# Designing a nanobody against HypA

Target, the hydrogenase maturation factor HypA from Eubacteriales: MHELGILSSMLKTLDQIMIDENLSSIEKVVLRVGEISGVVPAYIEECYPAAVYKTKYENMQLEMEVVPGIVRCNDCKKEFNAYLHDLKCPNCGSQDLFPLSGREFMIKEIIAC

Starting nanobody, numbered sequentially along the chain: QVQLVESGGGSVQAGGSLRLSCAASGNTRILRTMGWFRQGPGKEREGVASINIASGKTYYTDSVKGRFTISQDNAKNTIYLQMNSLKPEDTAMYFCAGSRRLPIFGRDPSSFDYWGRGTQVTVSS

Computed backbone of the complex, before any changes:
């Protein structure tokens, strides 16, 4: 499953951070997830328990900060939330859009012991 | 429970140098990250540099790389910002900040829990 692969990669990143920062555990990880990133928060939430099961992260909390998917229409220059408008300009119907924000998927911060 | 006090601000000609200090007091053992933010006239507060207290790893915003150096003296619970080759666009109120978290990507003010009152840096052309 695509979401399990994403979460597995995140855990490998956390493994390295724990080594670099000499951490004993991570209490919470905060992700930034853009609305037009291709990552769906609900699917991540569904897969998360399986991804951390029987790992050192089993009790780690997951928090997601959703970033609005804002674009500019290349044809009429209107800026709008692409997610709310199904990737179509509400002014002119164009699908030729330039992303301004909301493509992110990354670890924002962690809370550790 | 943590108090941060900045010093070292002032006025300098372009090309000059300044060194900022920030002393932390109170329950400082909870701090995992300390750093510097700045806010220029009409601008939002932006992260300048930070240091992870345990590892010593540093972060710099692109506009200051190669000119600014953050360092720490853990015995004094103090961080420093050495600012060299100063430019007029470096003019801002500089704030010391501390966090019990480890920011990973970028340095967003929302990731920092404790703030000093700020010290003014003015760079004249």
């Amino acid at each position: 499953m695509h979401e399990l692969g994403i979460l597995s990669s995140m855990l490998k990143t956390l493994d390295q951070i724990m080594i670099d920062e000499n951490l004993s555990s991570i209490e919470k990880v905060v992700l930034r997830v853009g609305e037009i990133s291709g990552v769906v928060p609900a699917y991540i939430e569904e897969c998360y328990p399986a991804a951390v099961y029987k790992t050192k992260y089993e009790n780690m909390q997951l928090e997601m900060e959703v970033v609005p998917g804002i674009v500019r229409c290349n044809d009429c220059k209107k800026e709008f939330n692409a997610y709310l408008h199904d990737l179509k300009c509400p002014n002119c119907g164009s699908q030729d859009l330039f992303p301004l924000s909301g493509r992110e998927f990354m670890i924002k911060e962690i809370i550790a012991c | 429970q943590v108090q941060l006090v900045e010093s070292g601000g002032g006025s300098v000609q372009a090309g000059g140098s300044l060194r900022l200090s920030c002393a932390a007091s109170g329950n400082t053992r909870i701090l995992r990250t300390m750093g510097w933010f700045r806010q220029g006239p009409g601008k939002e507060r932006e992260g300048v540099a930070s240091i992870n207290i345990a590892s010593g790893k540093t972060y710099y915003t692109d506009s200051v790389k190669g000119r600014f150096t953050i360092s720490q003296d853990n015995a004094k619970n103090t961080i420093y910002l050495q600012m060299n080759s100063l430019k007029p666009e470096d003019t801002a109120m500089y704030f010391c900040a501390g966090s019990r978290r480890l920011p990973i990507f970028g340095r967003d003010p929302s990731s920092f829990d404790y703030w000093g009152r700020g010290t003014q840096v003015t760079v004249s052309s």

None of these nanobodies has been made or assayed, so all structures and effects on binding are predictions.

## Round 1: R100S + S110D

Problem: In the binder's CDR3 loop, Arg100 has no lasting target contact, while Ser110 hydrogen-bonds to the target's Lys108. What do R100S + S110D do to the starting design?

Solution: The modelled interaction stays about the same, and neither mutation is kept. Ser100 makes no steady contact either, and Asp110 only grazes Lys108. The opposite charges form no salt bridge, perhaps because aspartate is too short.

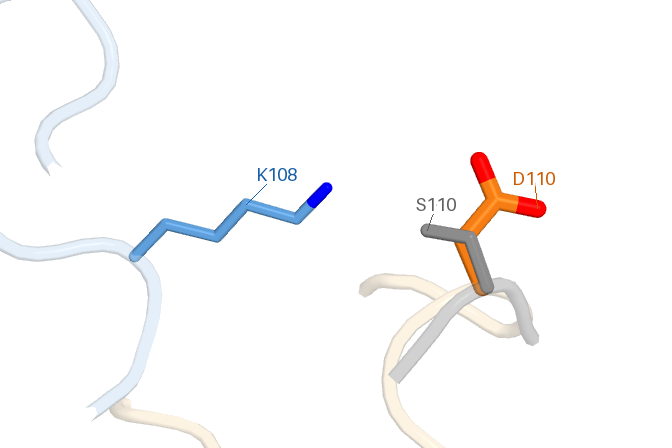
S110D beside the target's Lys108, with the old side chain gray, the new one orange and target residues blue. Only one of the repeated predictions is pictured each time, with dashes for its possible hydrogen bonds; some don't hold up in repeat predictions, and the text doesn't count them.

## Round 2: K57E

Problem: The binder's Lys57, in CDR2, rests against Asp20 on a target helix and forms a salt bridge with it. How does K57E fare?

Solution: The modelled interaction becomes much weaker than the starting design's, with no reliable binding position. Glutamate probably turns attraction to Asp20 into repulsion.

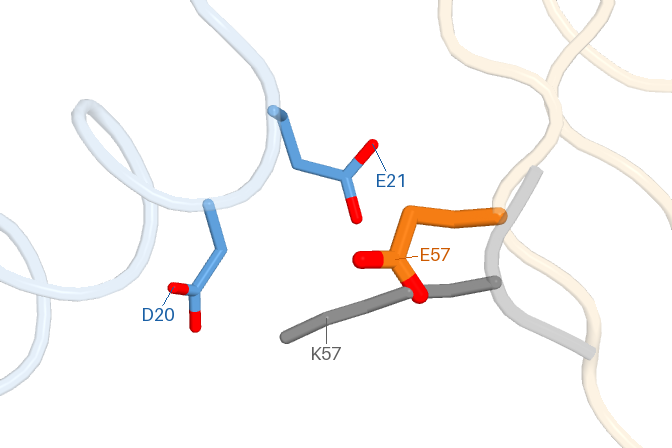
K57E near the target's Asp20 and Glu21.

## Round 3: I104R

Problem: Ile104, in the binder's CDR3, nestles against the target's Ile17 and Ile107 and makes a backbone hydrogen bond with its Lys108. What follows from I104R?

Solution: A far weaker modelled interaction results, and the complex is uncertain. A long, charged side chain likely suits the two nonpolar isoleucines poorly.

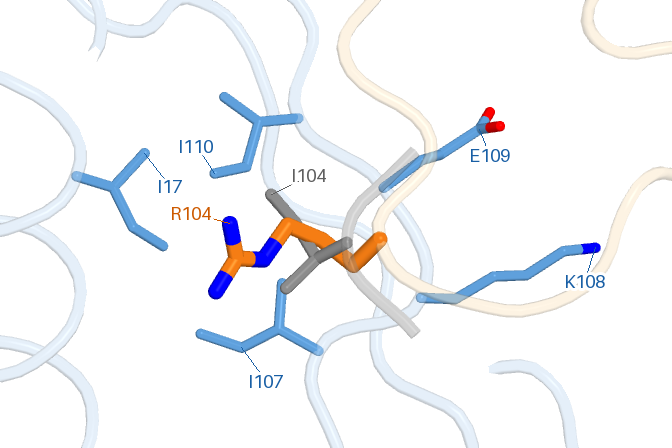
I104R with the target's Ile17, Ile107, Lys108, Glu109 and Ile110.

## Round 4: S55G + S111G

Problem: The binder's Ser55 (CDR2) and Ser111 (CDR3) hydrogen-bond to the target's Glu21 and Glu109, respectively. What is the effect of S55G + S111G?

Solution: The modelled interaction gets weaker. Both glycines only brush the target, and the binder's Lys57 loses its salt bridge to the target's Asp20. Removing two hydroxyl groups that paired with acids plausibly explains the decline, though their shares cannot be separated.

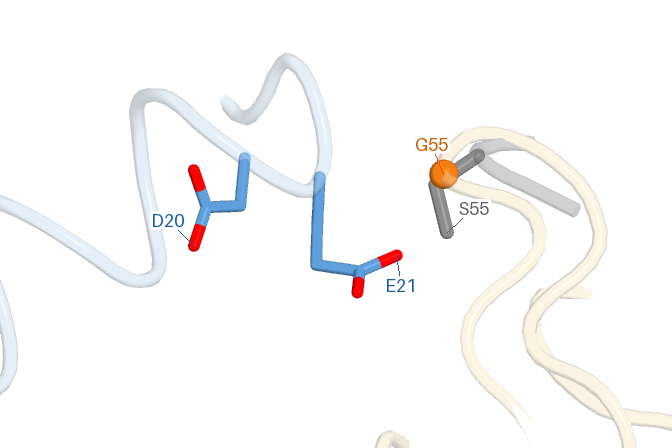
S55G beside the target's Asp20 and Glu21.

## Round 5: R107L

Problem: The binder's Arg107 lies in CDR3 without a persistent target contact. What happens with R107L?

Solution: The modelled interaction weakens sharply, leaving no dependable placement. Target contacts do not explain this; the arginine may help shape its own loop.

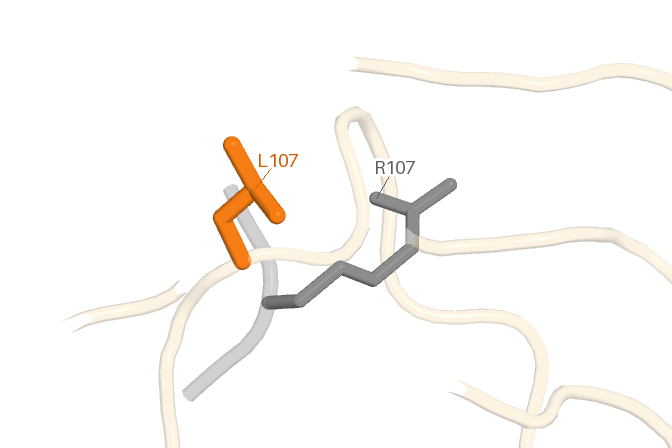
R107L, with no target residue near enough to draw.

## Round 6: R101Y + L102F

Problem: In the binder's CDR3, Arg101 forms a salt bridge with the target's Glu109 and leans on its Ile111. Leu102 touches the target's Glu21, Leu23 and Ile110, bonding to the last through the backbone. How do R101Y + L102F compare?

Solution: They make the modelled interaction much weaker, and no clear binding arrangement emerges. Tyrosine cannot replace the salt bridge, and phenylalanine may crowd its neighbours. Either could be responsible.

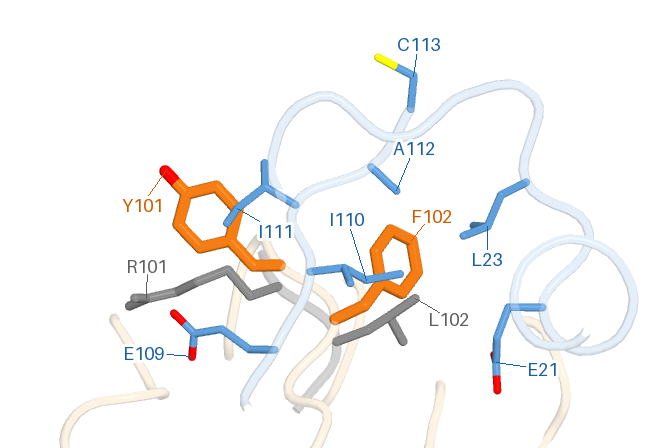
R101Y + L102F laid onto the earlier design's pose, near target residues including Glu21, Leu23, Glu109, Ile110 and Ile111.

## Round 7: S111D

Problem: The binder's Ser111 hydrogen-bonds to Glu109 on a target strand. What does S111D bring?

Solution: The modelled interaction is far weaker, with the nanobody's position unresolved. Aspartate likely fits poorly here, replacing a small hydrogen-bond donor with a larger group that repels Glu109.

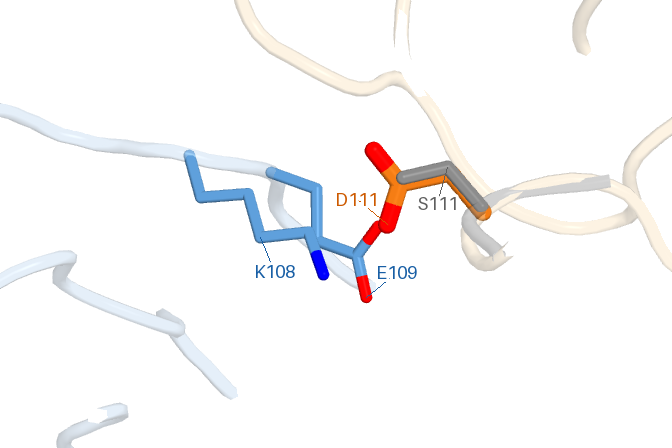
S111D laid onto the earlier design's pose, beside the target's Lys108 and Glu109.

## Round 8: K57D

Problem: The binder's Lys57 pairs with the target's Asp20. Where does K57D lead?

Solution: Relative to the starting design, the modelled interaction weakens greatly and the docking is unreliable. Acids of both lengths now give this result, suggesting that the positive charge matters.

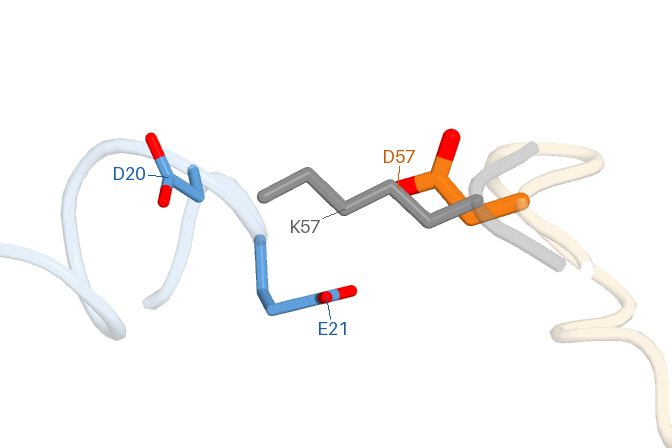
K57D near the target's Asp20 and Glu21.

## Round 9: S111N

Problem: How does S111N fare in place of the binder serine that hydrogen-bonds to the target's Glu109?

Solution: The modelled interaction gets much weaker, with no convincing complex. Asparagine is neutral and can donate hydrogen bonds, so charge repulsion cannot be the whole story at this position. Serine's small size and hydroxyl geometry probably both count.

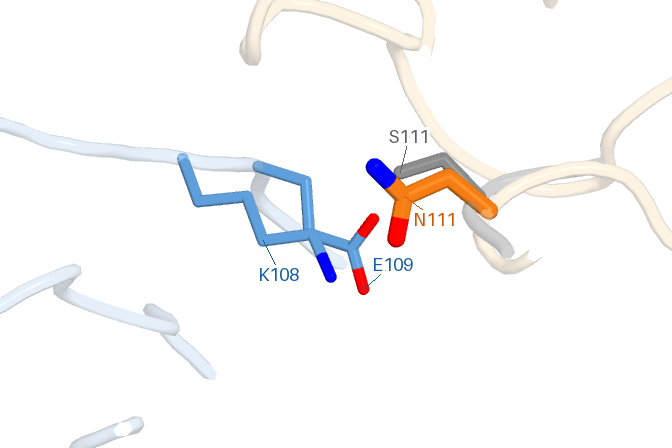
S111N laid onto the earlier design's pose, beside the target's Lys108 and Glu109.

## Round 10: S55T + F105Y

Problem: The binder's Ser55 hydrogen-bonds to the target's Glu21, and its CDR3 residue Phe105 lies against the target's Met106. What comes of S55T + F105Y?

Solution: The modelled interaction weakens drastically, and no placement can be trusted. The mutations add only a methyl and a hydroxyl group. Either might cause crowding, but the contacts offer no clear explanation.

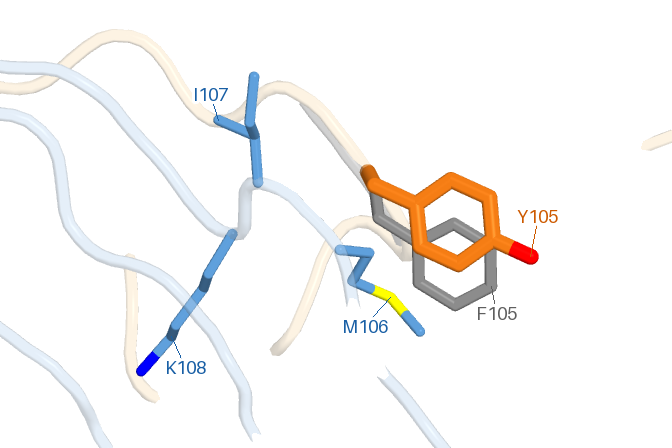
F105Y with the target's Met106, Ile107 and Lys108.

## Round 11: T58A + P103I

Problem: The binder's Thr58 (CDR2) has no regular target contact, and its Pro103 (CDR3) just skims the target's Lys108 and Glu109. What do T58A + P103I change?

Solution: The pair leaves the modelled interaction far weaker and the binding position in doubt. Such sparse contacts do not explain it, although either mutation could alter a loop's shape.

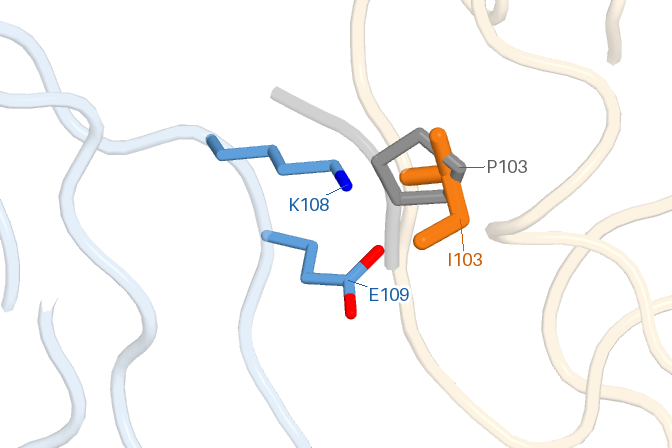
P103I laid onto the earlier design's pose, near the target's Lys108 and Glu109.

## Round 12: L102M

Problem: The binder's Leu102 sits among the target's Glu21, Leu23 and Ile110. What is the result of L102M?

Solution: The modelled interaction gets much weaker, without a well-defined complex. Methionine is also nonpolar, but its flexible, unbranched chain may fill this space less well. The starting design remains the best design so far.

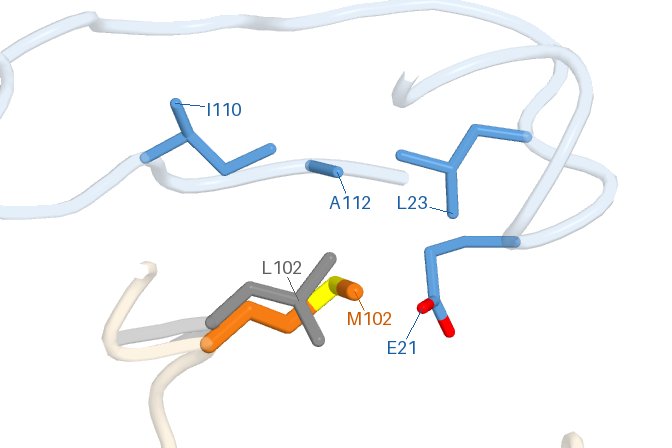
L102M among the target's Glu21, Leu23, Ile110 and Ala112.

## Round 13: P103L + F105E

Problem: The binder's Pro103 lightly brushes the target's Lys108 and Glu109, while its Phe105 rests on the target's Met106. How do P103L + F105E perform?

Solution: The modelled interaction gets stronger, making this the best design so far. Leu103 now packs against Glu109, and Glu105 keeps the Met106 contact, although the binder's Ser110 loses its hydrogen bond to Lys108.

The extra packing may help, as may an acid near the target's Arg32, but neither mutation is isolated. Leucine might also suit position 103 better than isoleucine, though round 11 carried a different second mutation.

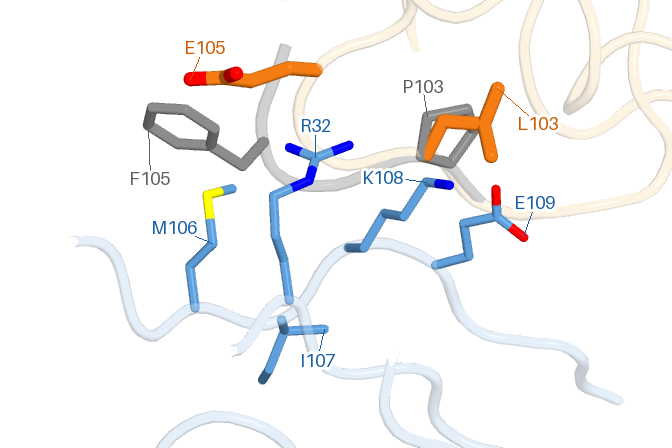
P103L + F105E with the target's Arg32, Met106, Ile107, Lys108 and Glu109.

## Round 14: L102I

Problem: In the round 13 design, the binder's Leu102 contacts the target's Glu21 and Ile110, with a backbone hydrogen bond to the latter. What does adding L102I do?

Solution: A stronger modelled interaction follows, and the mutation is carried forward. Ile102 retains the backbone bond and Glu21 contact and reaches the target's Leu23. Isoleucine branches close to the backbone and favors extended conformations, which may suit pairing with a target strand.

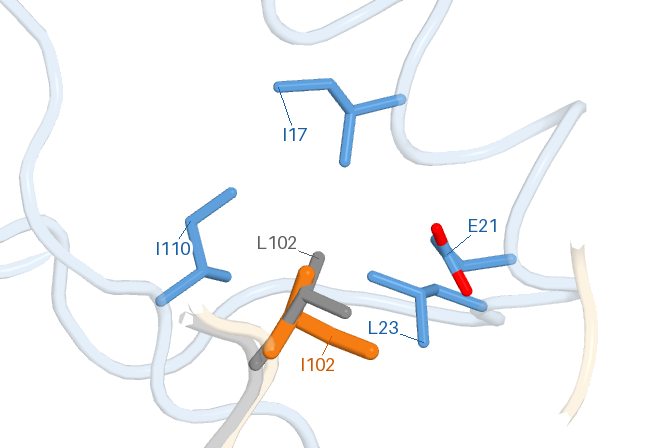
L102I among the target's Ile17, Glu21, Leu23 and Ile110.

## Round 15: N52R + S110E

Problem: In the round 14 design, the binder's Asn52 (CDR2) hydrogen-bonds to the target's Glu21, while its Ser110 has no stable target contact. How do N52R + S110E fare?

Solution: The modelled interaction strengthens, and both mutations join the best design so far. Arg52 forms a salt bridge with Glu21, Glu110 forms one with the target's Lys108, and the binder's Asp108 gains one with the target's Arg32.

Together these probably outweigh Glu110's closeness to the target's like-charged Glu65. Glutamate's extra length may allow the pairing that aspartate missed in round 1.

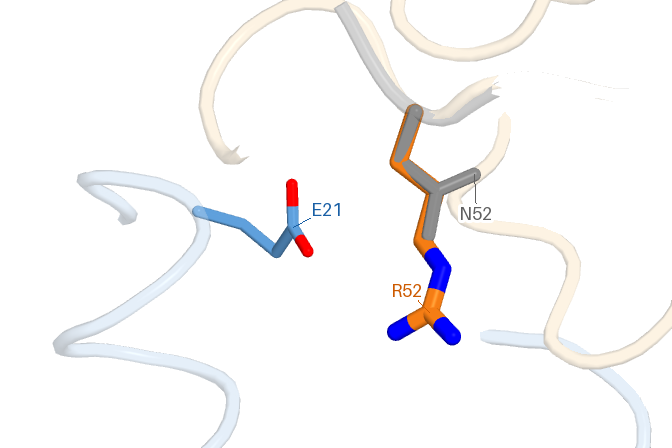
N52R beside the target's Glu21.

## Round 16: R52N + I102A

Problem: In the round 15 design, the binder's Arg52 pairs with the target's Glu21, and its Ile102 touches the target's Glu21, Leu23 and Ile110. What follows from R52N + I102A?

Solution: The modelled interaction becomes far weaker, with no credible placement, so neither mutation is kept. Asparagine gives up a salt bridge, and alanine removes most of a nonpolar side chain. Earlier designs tolerated Asn52, which points toward Ala102 without proving it responsible.

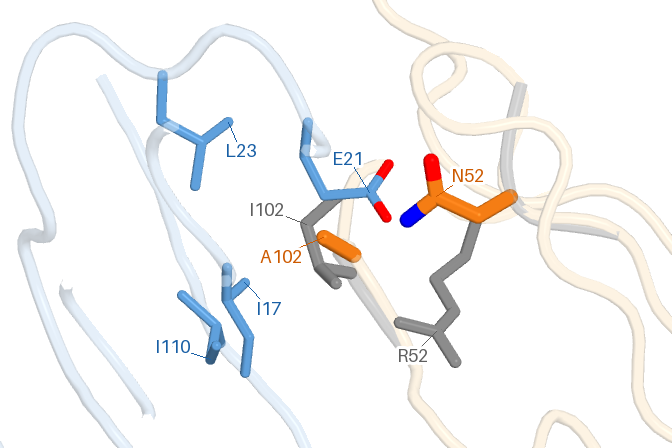
R52N + I102A laid onto the earlier design's pose, with the target's Ile17, Glu21, Leu23 and Ile110.

## What the target wants

The best design overall comes from round 15 and carries N52R + L102I + P103L + F105E + S110E. Its modelled interaction is far stronger than the starting design's, and its interface is predicted with confidence.

Final sequence: QVQLVESGGGSVQAGGSLRLSCAASGNTRILRTMGWFRQGPGKEREGVASIRIASGKTYYTDSVKGRFTISQDNAKNTIYLQMNSLKPEDTAMYFCAGSRRILIEGRDPESFDYWGRGTQVTVSS

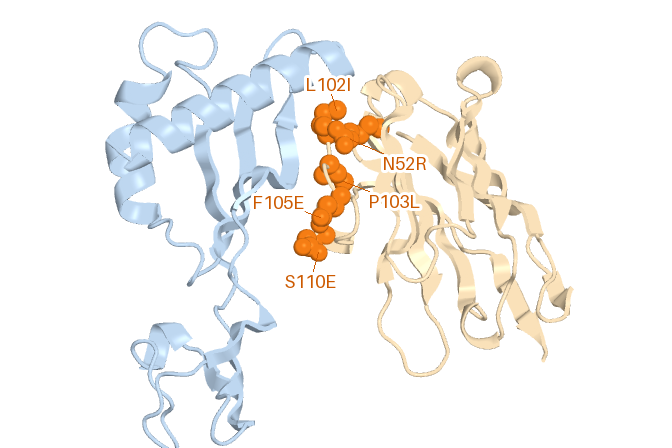
The final complex, with the target pale blue, the binder pale orange and side chains that differ from the start as orange spheres.

The predictions favor a CDR3 that pairs backbone to backbone with the target's Lys108 and Ile110, using branched nonpolar residues at binder positions 102 and 104. The binder's Leu103 adds packing against the target's Glu109.

Around this core, they favor complementary charges. The binder's Arg52, Lys57 and Arg101 meet the target's Glu21, Asp20 and Glu109, respectively. Its acidic Glu105, Asp108 and Glu110 face the target's Arg32 and Lys108. Small serines at binder positions 55 and 111 supply hydrogen bonds to the target's Glu21 and Glu109.

The predictions disfavor acids at binder position 57, arginine at 104, methionine at 102, and aspartate or asparagine at 111. They also favor keeping the binder's Arg107, even though it lies near the target's like-charged Arg32.